Interviewer: The target is a HepT-like domain-containing protein from Chloroflexota: MDEKVLLLESSIRRDMEVIAGIYEEIARRPGIAQADEDTLIVIAYHLHNLYNAFENIFLNIAALFENTAEEVARWHSQLLERMRLDLMPLRPAVIDDVAYDALDELRRFRHLFRHAYGIRLDRARLRLVLDKALVLQKVYPALLERFIAFLRTLVG

The starting design is a 79-residue minibinder: MKDLTESERKAILKKLKKKADELYDKYKDEDYGADKFAEEFLNYVYQFDLDDKTIIAVFKILKEYVEKLEKVLEERKKQ

Predicted structure:
Amino acid sequence: MDEKVLLLESSIRRDMEVIAGIYEEIARRPGIAQADEDTLIVIAYHLHNLYNAFENIFLNIAALFENTAEEVARWHSQLLERMRLDLMPLRPAVIDDVAYDALDELRRFRHLFRHAYGIRLDRARLRLVLDKALVLQKVYPALLERFIAFLRTLVG
Amino acid sequence: MKDLTESERKAILKKLKKKADELYDKYKDEDYGADKFAEEFLNYVYQFDLDDKTIIAVFKILKEYVEKLEKVLEERKKQ
């Protein structure tokens, strides 16, 4: 039995629960047009954490299949791009173009959120990011279940 | 999902302010100190299950310290 593969599946399923919880928190708030400034901050915080949760999944996948010590810094900066690559026989692509587009927008928002705190939260930008997050919500479960199905072929 | 009591919120914010002070001292002399502060502070915050009031307070702490670090950097570059 390959304990590392079973542990990876378990970690992905746990992180999918975290992601679902973040989406529940976002769904409890009014739309961007109706939200007050404090609510926009809360929504932005959850969108920032949404990308963190997906990134944790991707880091764990990369650690099992692609990890080398020399590439850690360079690898981390290219992590999302690599998840779209079909690397068979090593592993299939984890995400498709639709998920990548949405995740890239979330990644850019996380960078903005961390980097420039002097910038007022822009409703137009936040609306764009939220719309991409909602597209991602529709597609990510099937993509991750497909990858888990691949992982199950490696056991036994 | 979990509302914090006022006592729980105060305890969490005390820990977060102490961490912010620690990270400020760590990064105040670095050229990219504000960026490193924001990343490490938010990674620390991510470990807590926060309600809305606490999230808003965290955002104010983060903004205050980042602005402080940016000001220190600006003064140093005027030498």
């Amino acid at each position: 039995m390959d304990e590392k593969v079973l542990l990876l599946e378990s970690s992905i399923r746990r992180d999918m629960e975290v992601i679902a919880g973040i989406y529940e928190e976002i769904a409890r708030r009014p739309g961007i047009a109706q939200a007050d400034e404090d609510t926009l901050i809360v929504i932005a915080y959850h969108l920032h954490n949404l990308y963190n949760a997906f990134e944790n999944i991707f880091l764990n996948i990369a650690a099992l299949f692609e990890n080398t010590a020399e590439e850690v810094a360079r690898w981390h900066s290219q992590l999302l791009e690599r998840m779209r690559l079909d690397l068979m026989p090593l592993r299939p692509a984890v995400i498709d173009d639709v998920a990548y587009d949405a995740l890239d927008e979330l990644r850019r928002f996380r960078h903005l959120f961390r980097h420039a705190y002097g910038i007022r939260l822009d409703r137009a930008r936040l609306r764009l990011v939220l719309d991409k997050a909602l597209v991602l919500q529709k597609v990510y479960p099937a993509l991750l279940e497909r990858f888990i199905a691949f992982l199950r072929t490696l056991v036994g | 999902m979990k509302d914090l009591t006022e006592s729980e919120r105060k305890a969490i914010l005390k820990k977060l302010k102490k961490k912010a002070d620690e990270l400020y001292d760590k990064y105040k002399d670095e050229d990219y100190g504000a960026d490193k502060f924001a990343e490490e502070f938010l990674n620390y915050v991510y470990q807590f299950d926060l309600d809305d009031k606490t999230i808003i307070a965290v955002f104010k702490i983060l903004k205050e310290y980042v602005e402080k670090l940016e000001k220190v950097l600006e003064e140093r570059k005027k030498q």

Where do they meet?

Designer: The binder's second and third helices lie across a mostly helical site, with the target's Ile41, Val42, Tyr45 and Phe113 forming a hydrophobic patch and its Arg29, Arg114 and His115 offering polar partners. All structures and outcomes here are computed predictions, not measurements.

Interviewer: The starting design is our template until a mutant improves on it. Its Asp52, in helix 3, forms a salt bridge with target Arg29 and touches Val42. Does D52W favour or disfavour binding?

Designer: It strongly disfavours predicted binding. Tryptophan keeps the Val42 contact but loses the bridge, and binder Leu42 leaves target His48. Bulk seems a poor substitute for the charge pair.

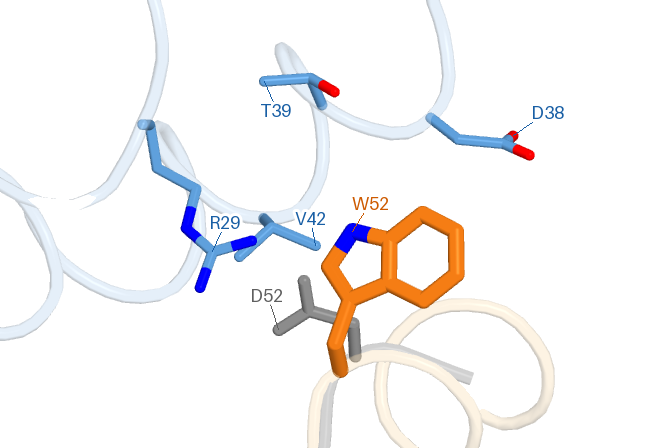
D52W beside target Arg29, Asp38, Thr39 and Val42, with the old side chain gray, the new one orange and target residues blue. These views use one predicted model apiece and draw its polar contacts as dashes; the text counts only contacts that most of the models share.

Interviewer: Binder Ala34, in helix 2, has no consistent contact with the target. What's the verdict on A34V?

Designer: Neutral, with predicted binding about the same. Valine reaches target Tyr117, but that apparently adds little, and the template keeps alanine.

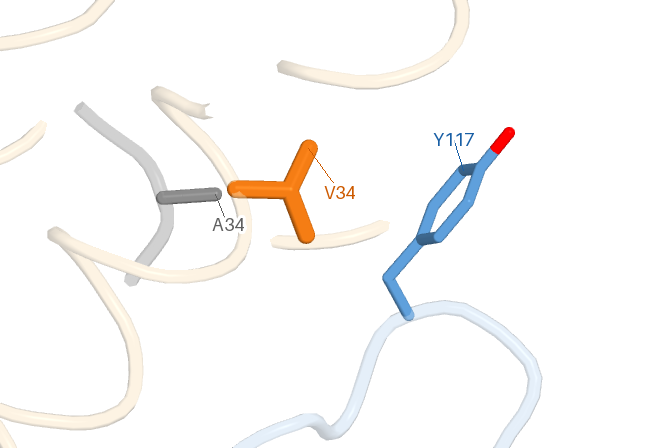
A34V with target Tyr117.

Interviewer: Binder Tyr46, also in helix 2, rests against target Asn49. If the binder carried Y46T, would binding get stronger?

Designer: No, it is expected to stay about the same. Threonine only grazes target Tyr45 and Asn49, while binder Glu70 gains contact with target Tyr117. The ring looks dispensable, though the template keeps it.

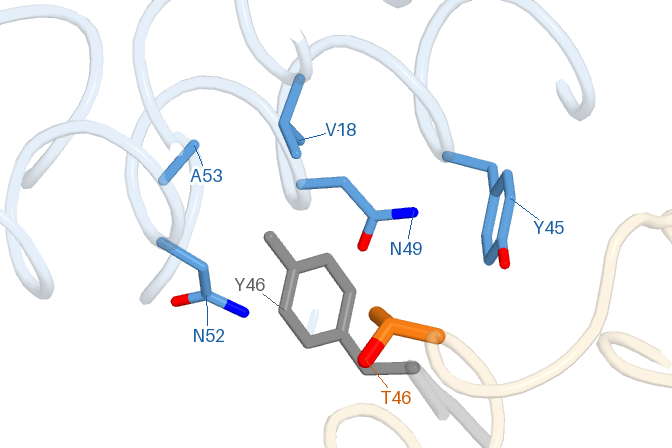
Y46T near target Tyr45, Asn49 and Asn52.

Interviewer: Back to binder Asp52, which pairs with target Arg29. Does D52Y favour binding?

Designer: It disfavours binding in the model. Tyrosine meets target Asp38, Thr39 and Val42 and hydrogen-bonds to Thr39, including its backbone. Those contacts probably cannot repay the lost salt bridge.

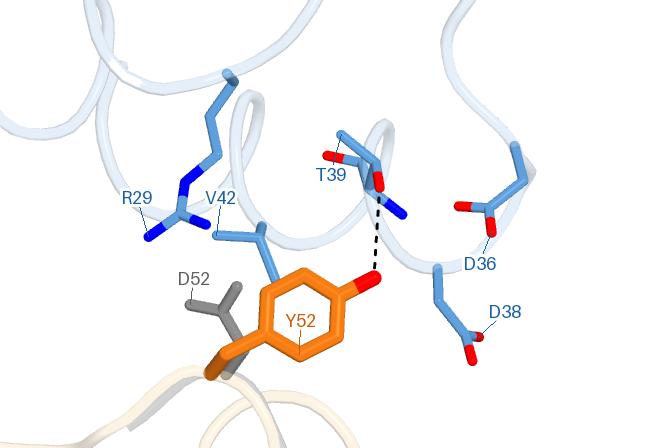
D52Y among target Arg29, Asp38, Thr39 and Val42.

Interviewer: And the verdict on D52K, replacing that same bridging aspartate?

Designer: Unfavourable, with weaker predicted binding. Lysine hydrogen-bonds to target Thr39 and still touches Val42, but the bridge is gone, and a positive charge may sit poorly near Arg29.

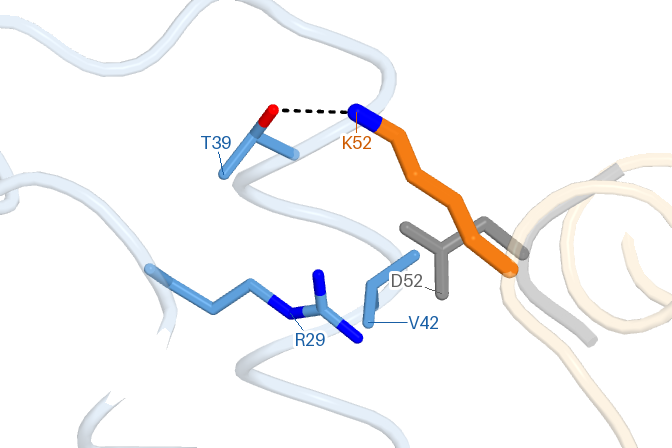
D52K with target Arg29, Thr39 and Val42.

Interviewer: Binder Glu70, in helix 3, just brushes target His115. Would E70K strengthen binding?

Designer: Yes, it is predicted to, and this mutant becomes the template. Lysine only skims target Tyr117, so the contacts seen here don't explain the gain.

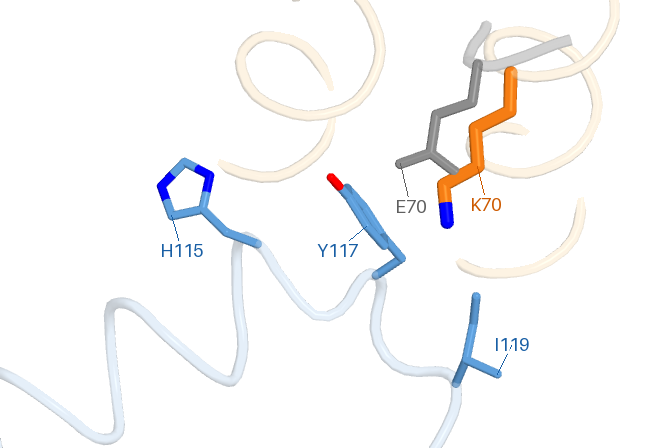
E70K near target His115, Tyr117 and Ile119.

Interviewer: In this template, binder Asp52 still meets target Arg29 and Val42. Does D52Y favour or disfavour binding here?

Designer: It again disfavours modelled binding. Tyrosine makes the same hydrogen bonds to target Thr39, and binder Ala38 loses contact with target Arg114. The missing salt bridge remains the likely cause.

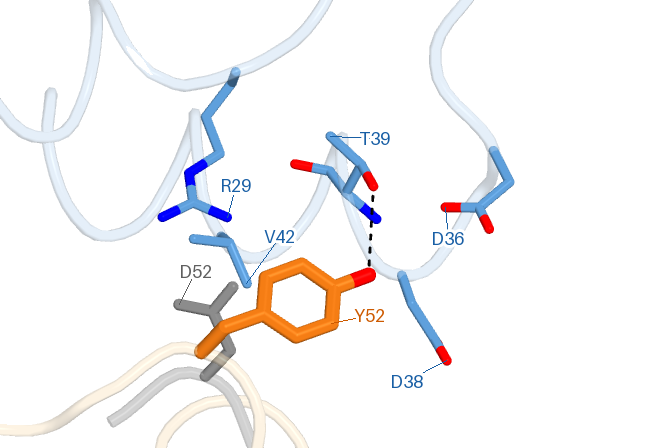
D52Y beside target Arg29, Asp38, Thr39 and Val42.

Interviewer: Binder Ile56, in helix 3, lies against target Asp38. What's the verdict on I56V?

Designer: Favourable: predicted binding improves, and I56V joins the template. Valine touches both Asp38 and target Ile41, while binder Lys63 and Val66 reach target Ala116 and His115, respectively. Some contacts go, including binder Met1's backbone hydrogen bond to target Glu25 and a salt bridge from binder Glu39 to target Arg114. The smaller side chain may let helix 3 settle more snugly.

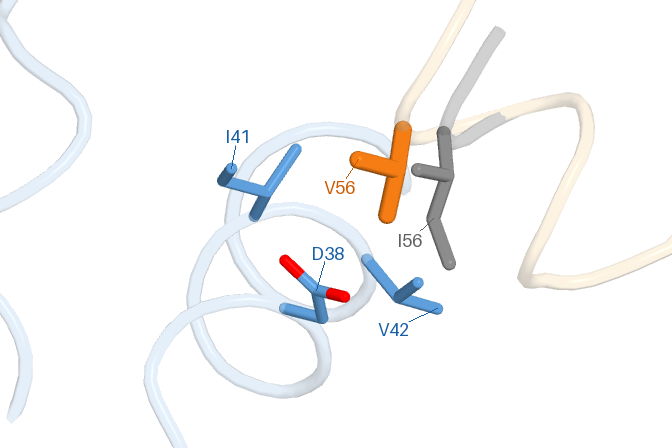
I56V with target Asp38, Ile41 and Val42.

Interviewer: Binder Tyr46 still leans on target Asn49. With Y46M, would binding get stronger?

Designer: No, it is expected to weaken instead, although methionine touches target Asn49 and Asn52. Since threonine is tolerated in the starting design, these polar neighbours may prefer a hydroxyl-bearing residue to a flexible, nonpolar one.

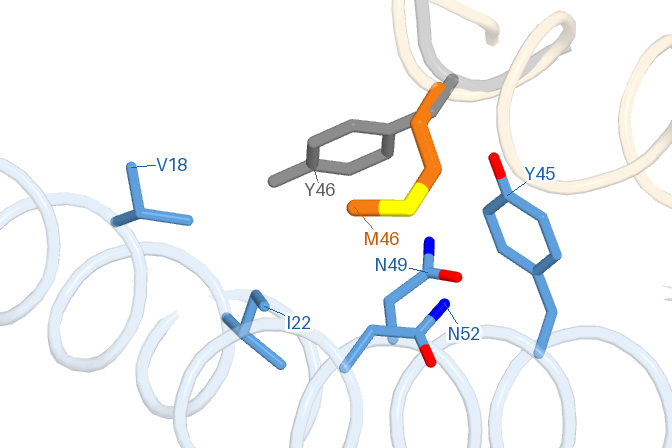
Y46M near target Tyr45, Asn49 and Asn52.

Interviewer: Binder Glu39, in helix 2, sits against target Arg114. Does E39K favour or disfavour binding?

Designer: It does neither in the prediction, so the template stands. Lysine touches Arg114 too, suggesting that charge matters little at this position.

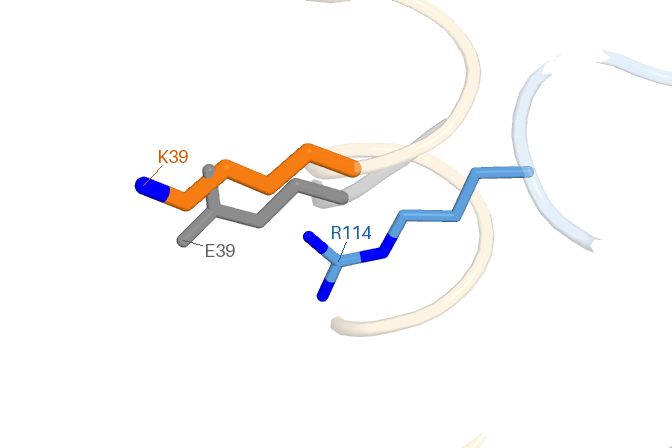
E39K with target Arg114.

Interviewer: Binder Asp35, a turn earlier, hydrogen-bonds to target His115. What's the verdict on D35L?

Designer: Unfavourable, with weaker computed binding. Leucine contacts target Arg114 and His115, but its side chain cannot hydrogen-bond, which probably matters. The contacts that arrive with I56V also disappear.

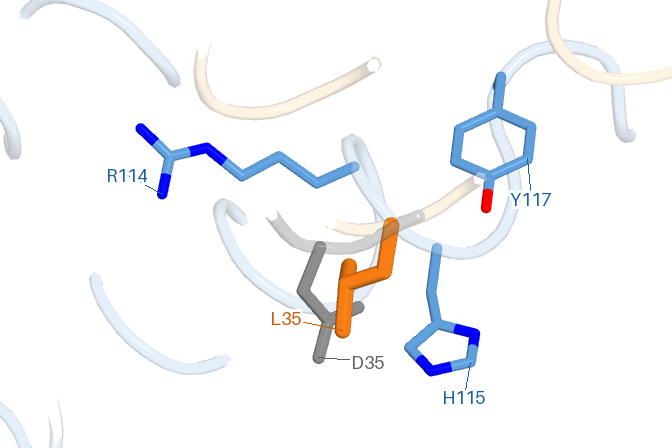
D35L beside target Arg114, His115 and Tyr117.

Interviewer: Binder Ala34 still lacks a steady partner. If the current template carried A34V, would binding get stronger?

Designer: Yes, predicted binding strengthens, and the mutation is kept. Valine now rests on target His115 rather than Tyr117. The same mutation is neutral in the starting design, so E70K+I56V may have seated the binder where this small branch becomes useful.

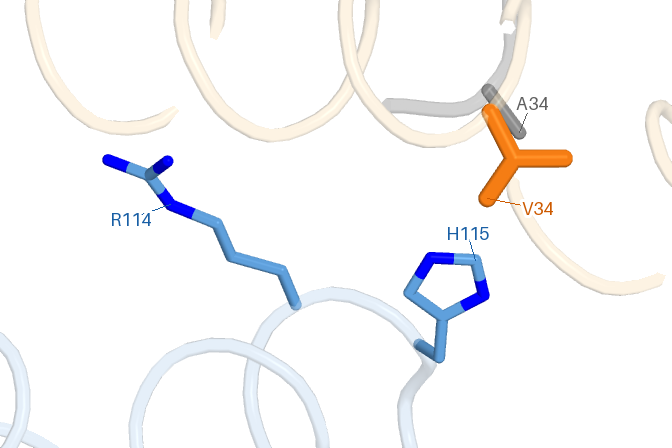
A34V with target Arg114 and His115.

Interviewer: Binder Lys63, in helix 3, touches Ala116 in a target loop. Does K63Y favour binding?

Designer: It heavily disfavours binding in the model. Tyrosine reaches target Tyr117 and Ile119, but binder Val34 and Val66 both leave target His115, and binder Phe59 leaves Ala116. The ring seems to disturb the fit around this loop.

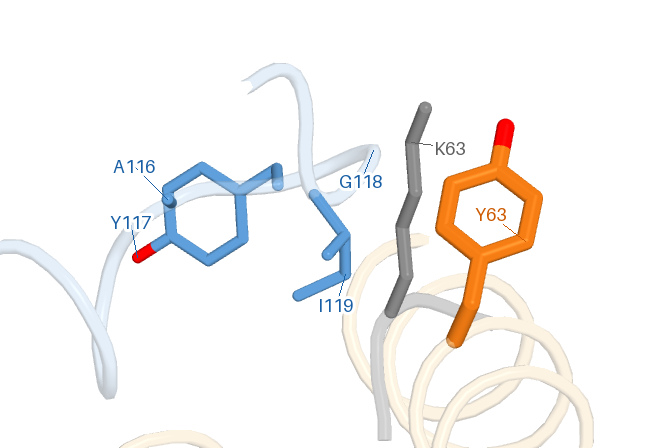
K63Y alongside target Ala116, Tyr117, Gly118 and Ile119.

Interviewer: The binder's Val45, in helix 2, presses against the target's Tyr45. Your verdict on V45L?

Designer: Very unfavourable, with much weaker predicted binding. Leucine still meets Tyr45, but the binder shifts: its Val34 and Ala38 trade target His115 and Arg114 for Tyr117. There is probably no room for the longer side chain in the previous arrangement.

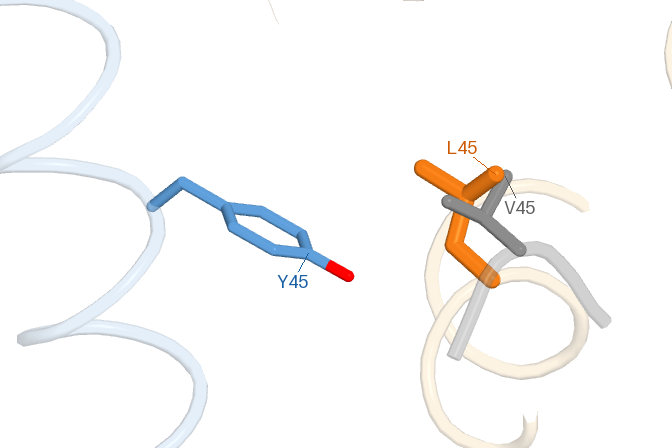
V45L with target Tyr45.

Interviewer: In the current template, binder Lys70 hydrogen-bonds to the backbone of target His115. Would K70V make binding stronger?

Designer: No, it is predicted to weaken greatly. Valine finds no lasting partner, binder Val34 loses His115, and binder Phe59 loses target Ala116 and Ile119. Lysine's long reach and hydrogen bond may hold this end of the interface together.

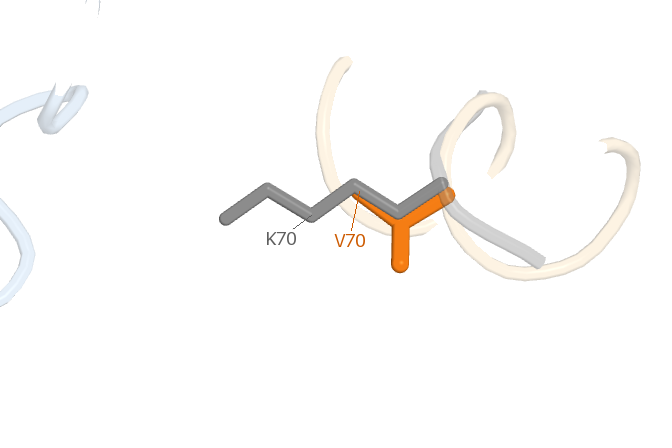
K70V, with the old binder laid onto the new pose and no target residue close enough to draw.

Interviewer: Binder Val34 rests on target His115. Does V34W favour or disfavour binding?

Designer: It sharply disfavours computed binding. Tryptophan hardly reaches His115, binder Val66 loses that residue, and binder Phe59 and Lys63 lose target Ala116. The large ring probably cannot fit where valine does.

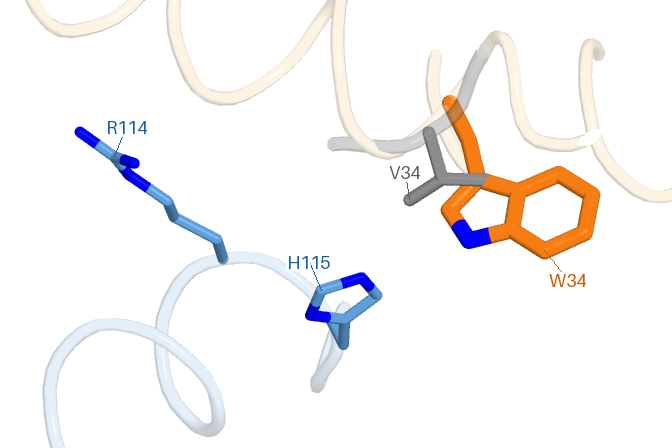
V34W near target Arg114 and His115.

Interviewer: Binder Phe59, in helix 3, nestles among target Ile41, Phe113, Ala116 and Ile119. What's the verdict on F59M?

Designer: Unfavourable: predicted binding weakens. Methionine keeps Ile41 and Phe113 and adds target Tyr45, but gives up the two loop residues. A broad, rigid ring likely spans this hydrophobic patch better.

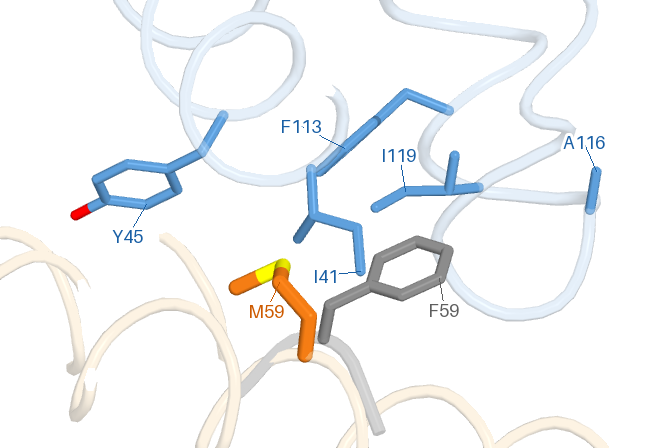
F59M among target Ile41, Tyr45, Phe113, Ala116 and Ile119.

Interviewer: Which design comes out best?

Designer: A34V+I56V+E70K, which has a confidently modelled interface and is predicted to bind far better than the start: MKDLTESERKAILKKLKKKADELYDKYKDEDYGVDKFAEEFLNYVYQFDLDDKTIVAVFKILKEYVEKLKKVLEERKKQ

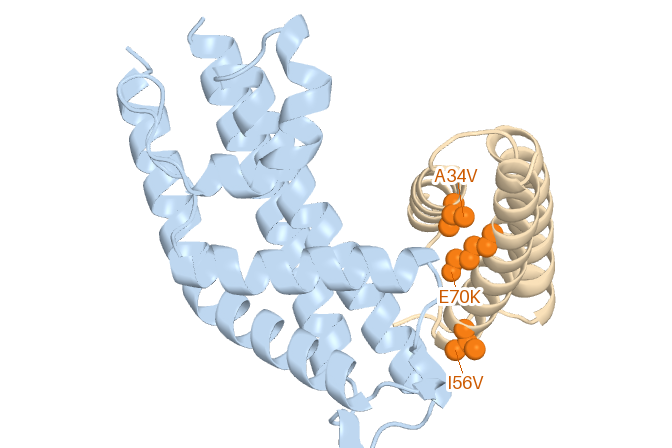
The whole final complex, with the target pale blue, the binder pale orange and side chains that differ from the start as orange spheres.

Interviewer: So what does this target want from a binder?

Designer: The predictions favour a closely fitted hydrophobic centre: an aromatic ring at binder position 59 against target Ile41, Phe113 and the adjoining loop, and compact valines at binder positions 45 and 56. A valine at 34 against target His115 helps with E70K+I56V in place.

Around that centre, they favour specific polar partners: binder Asp52 for target Arg29, binder Asp35 for target His115, and binder Lys70 for that histidine's backbone. Binder position 39 accepts either glutamate or lysine, and 46 tolerates threonine in the starting design, though methionine costs predicted binding in a later template.

They argue against removing those polar anchors, or crowding the binder with tryptophan at 34, leucine at 45 or tyrosine at 63. New contacts seem a poor trade when they cost the Arg29 salt bridge or the fit around target His115 and Ala116.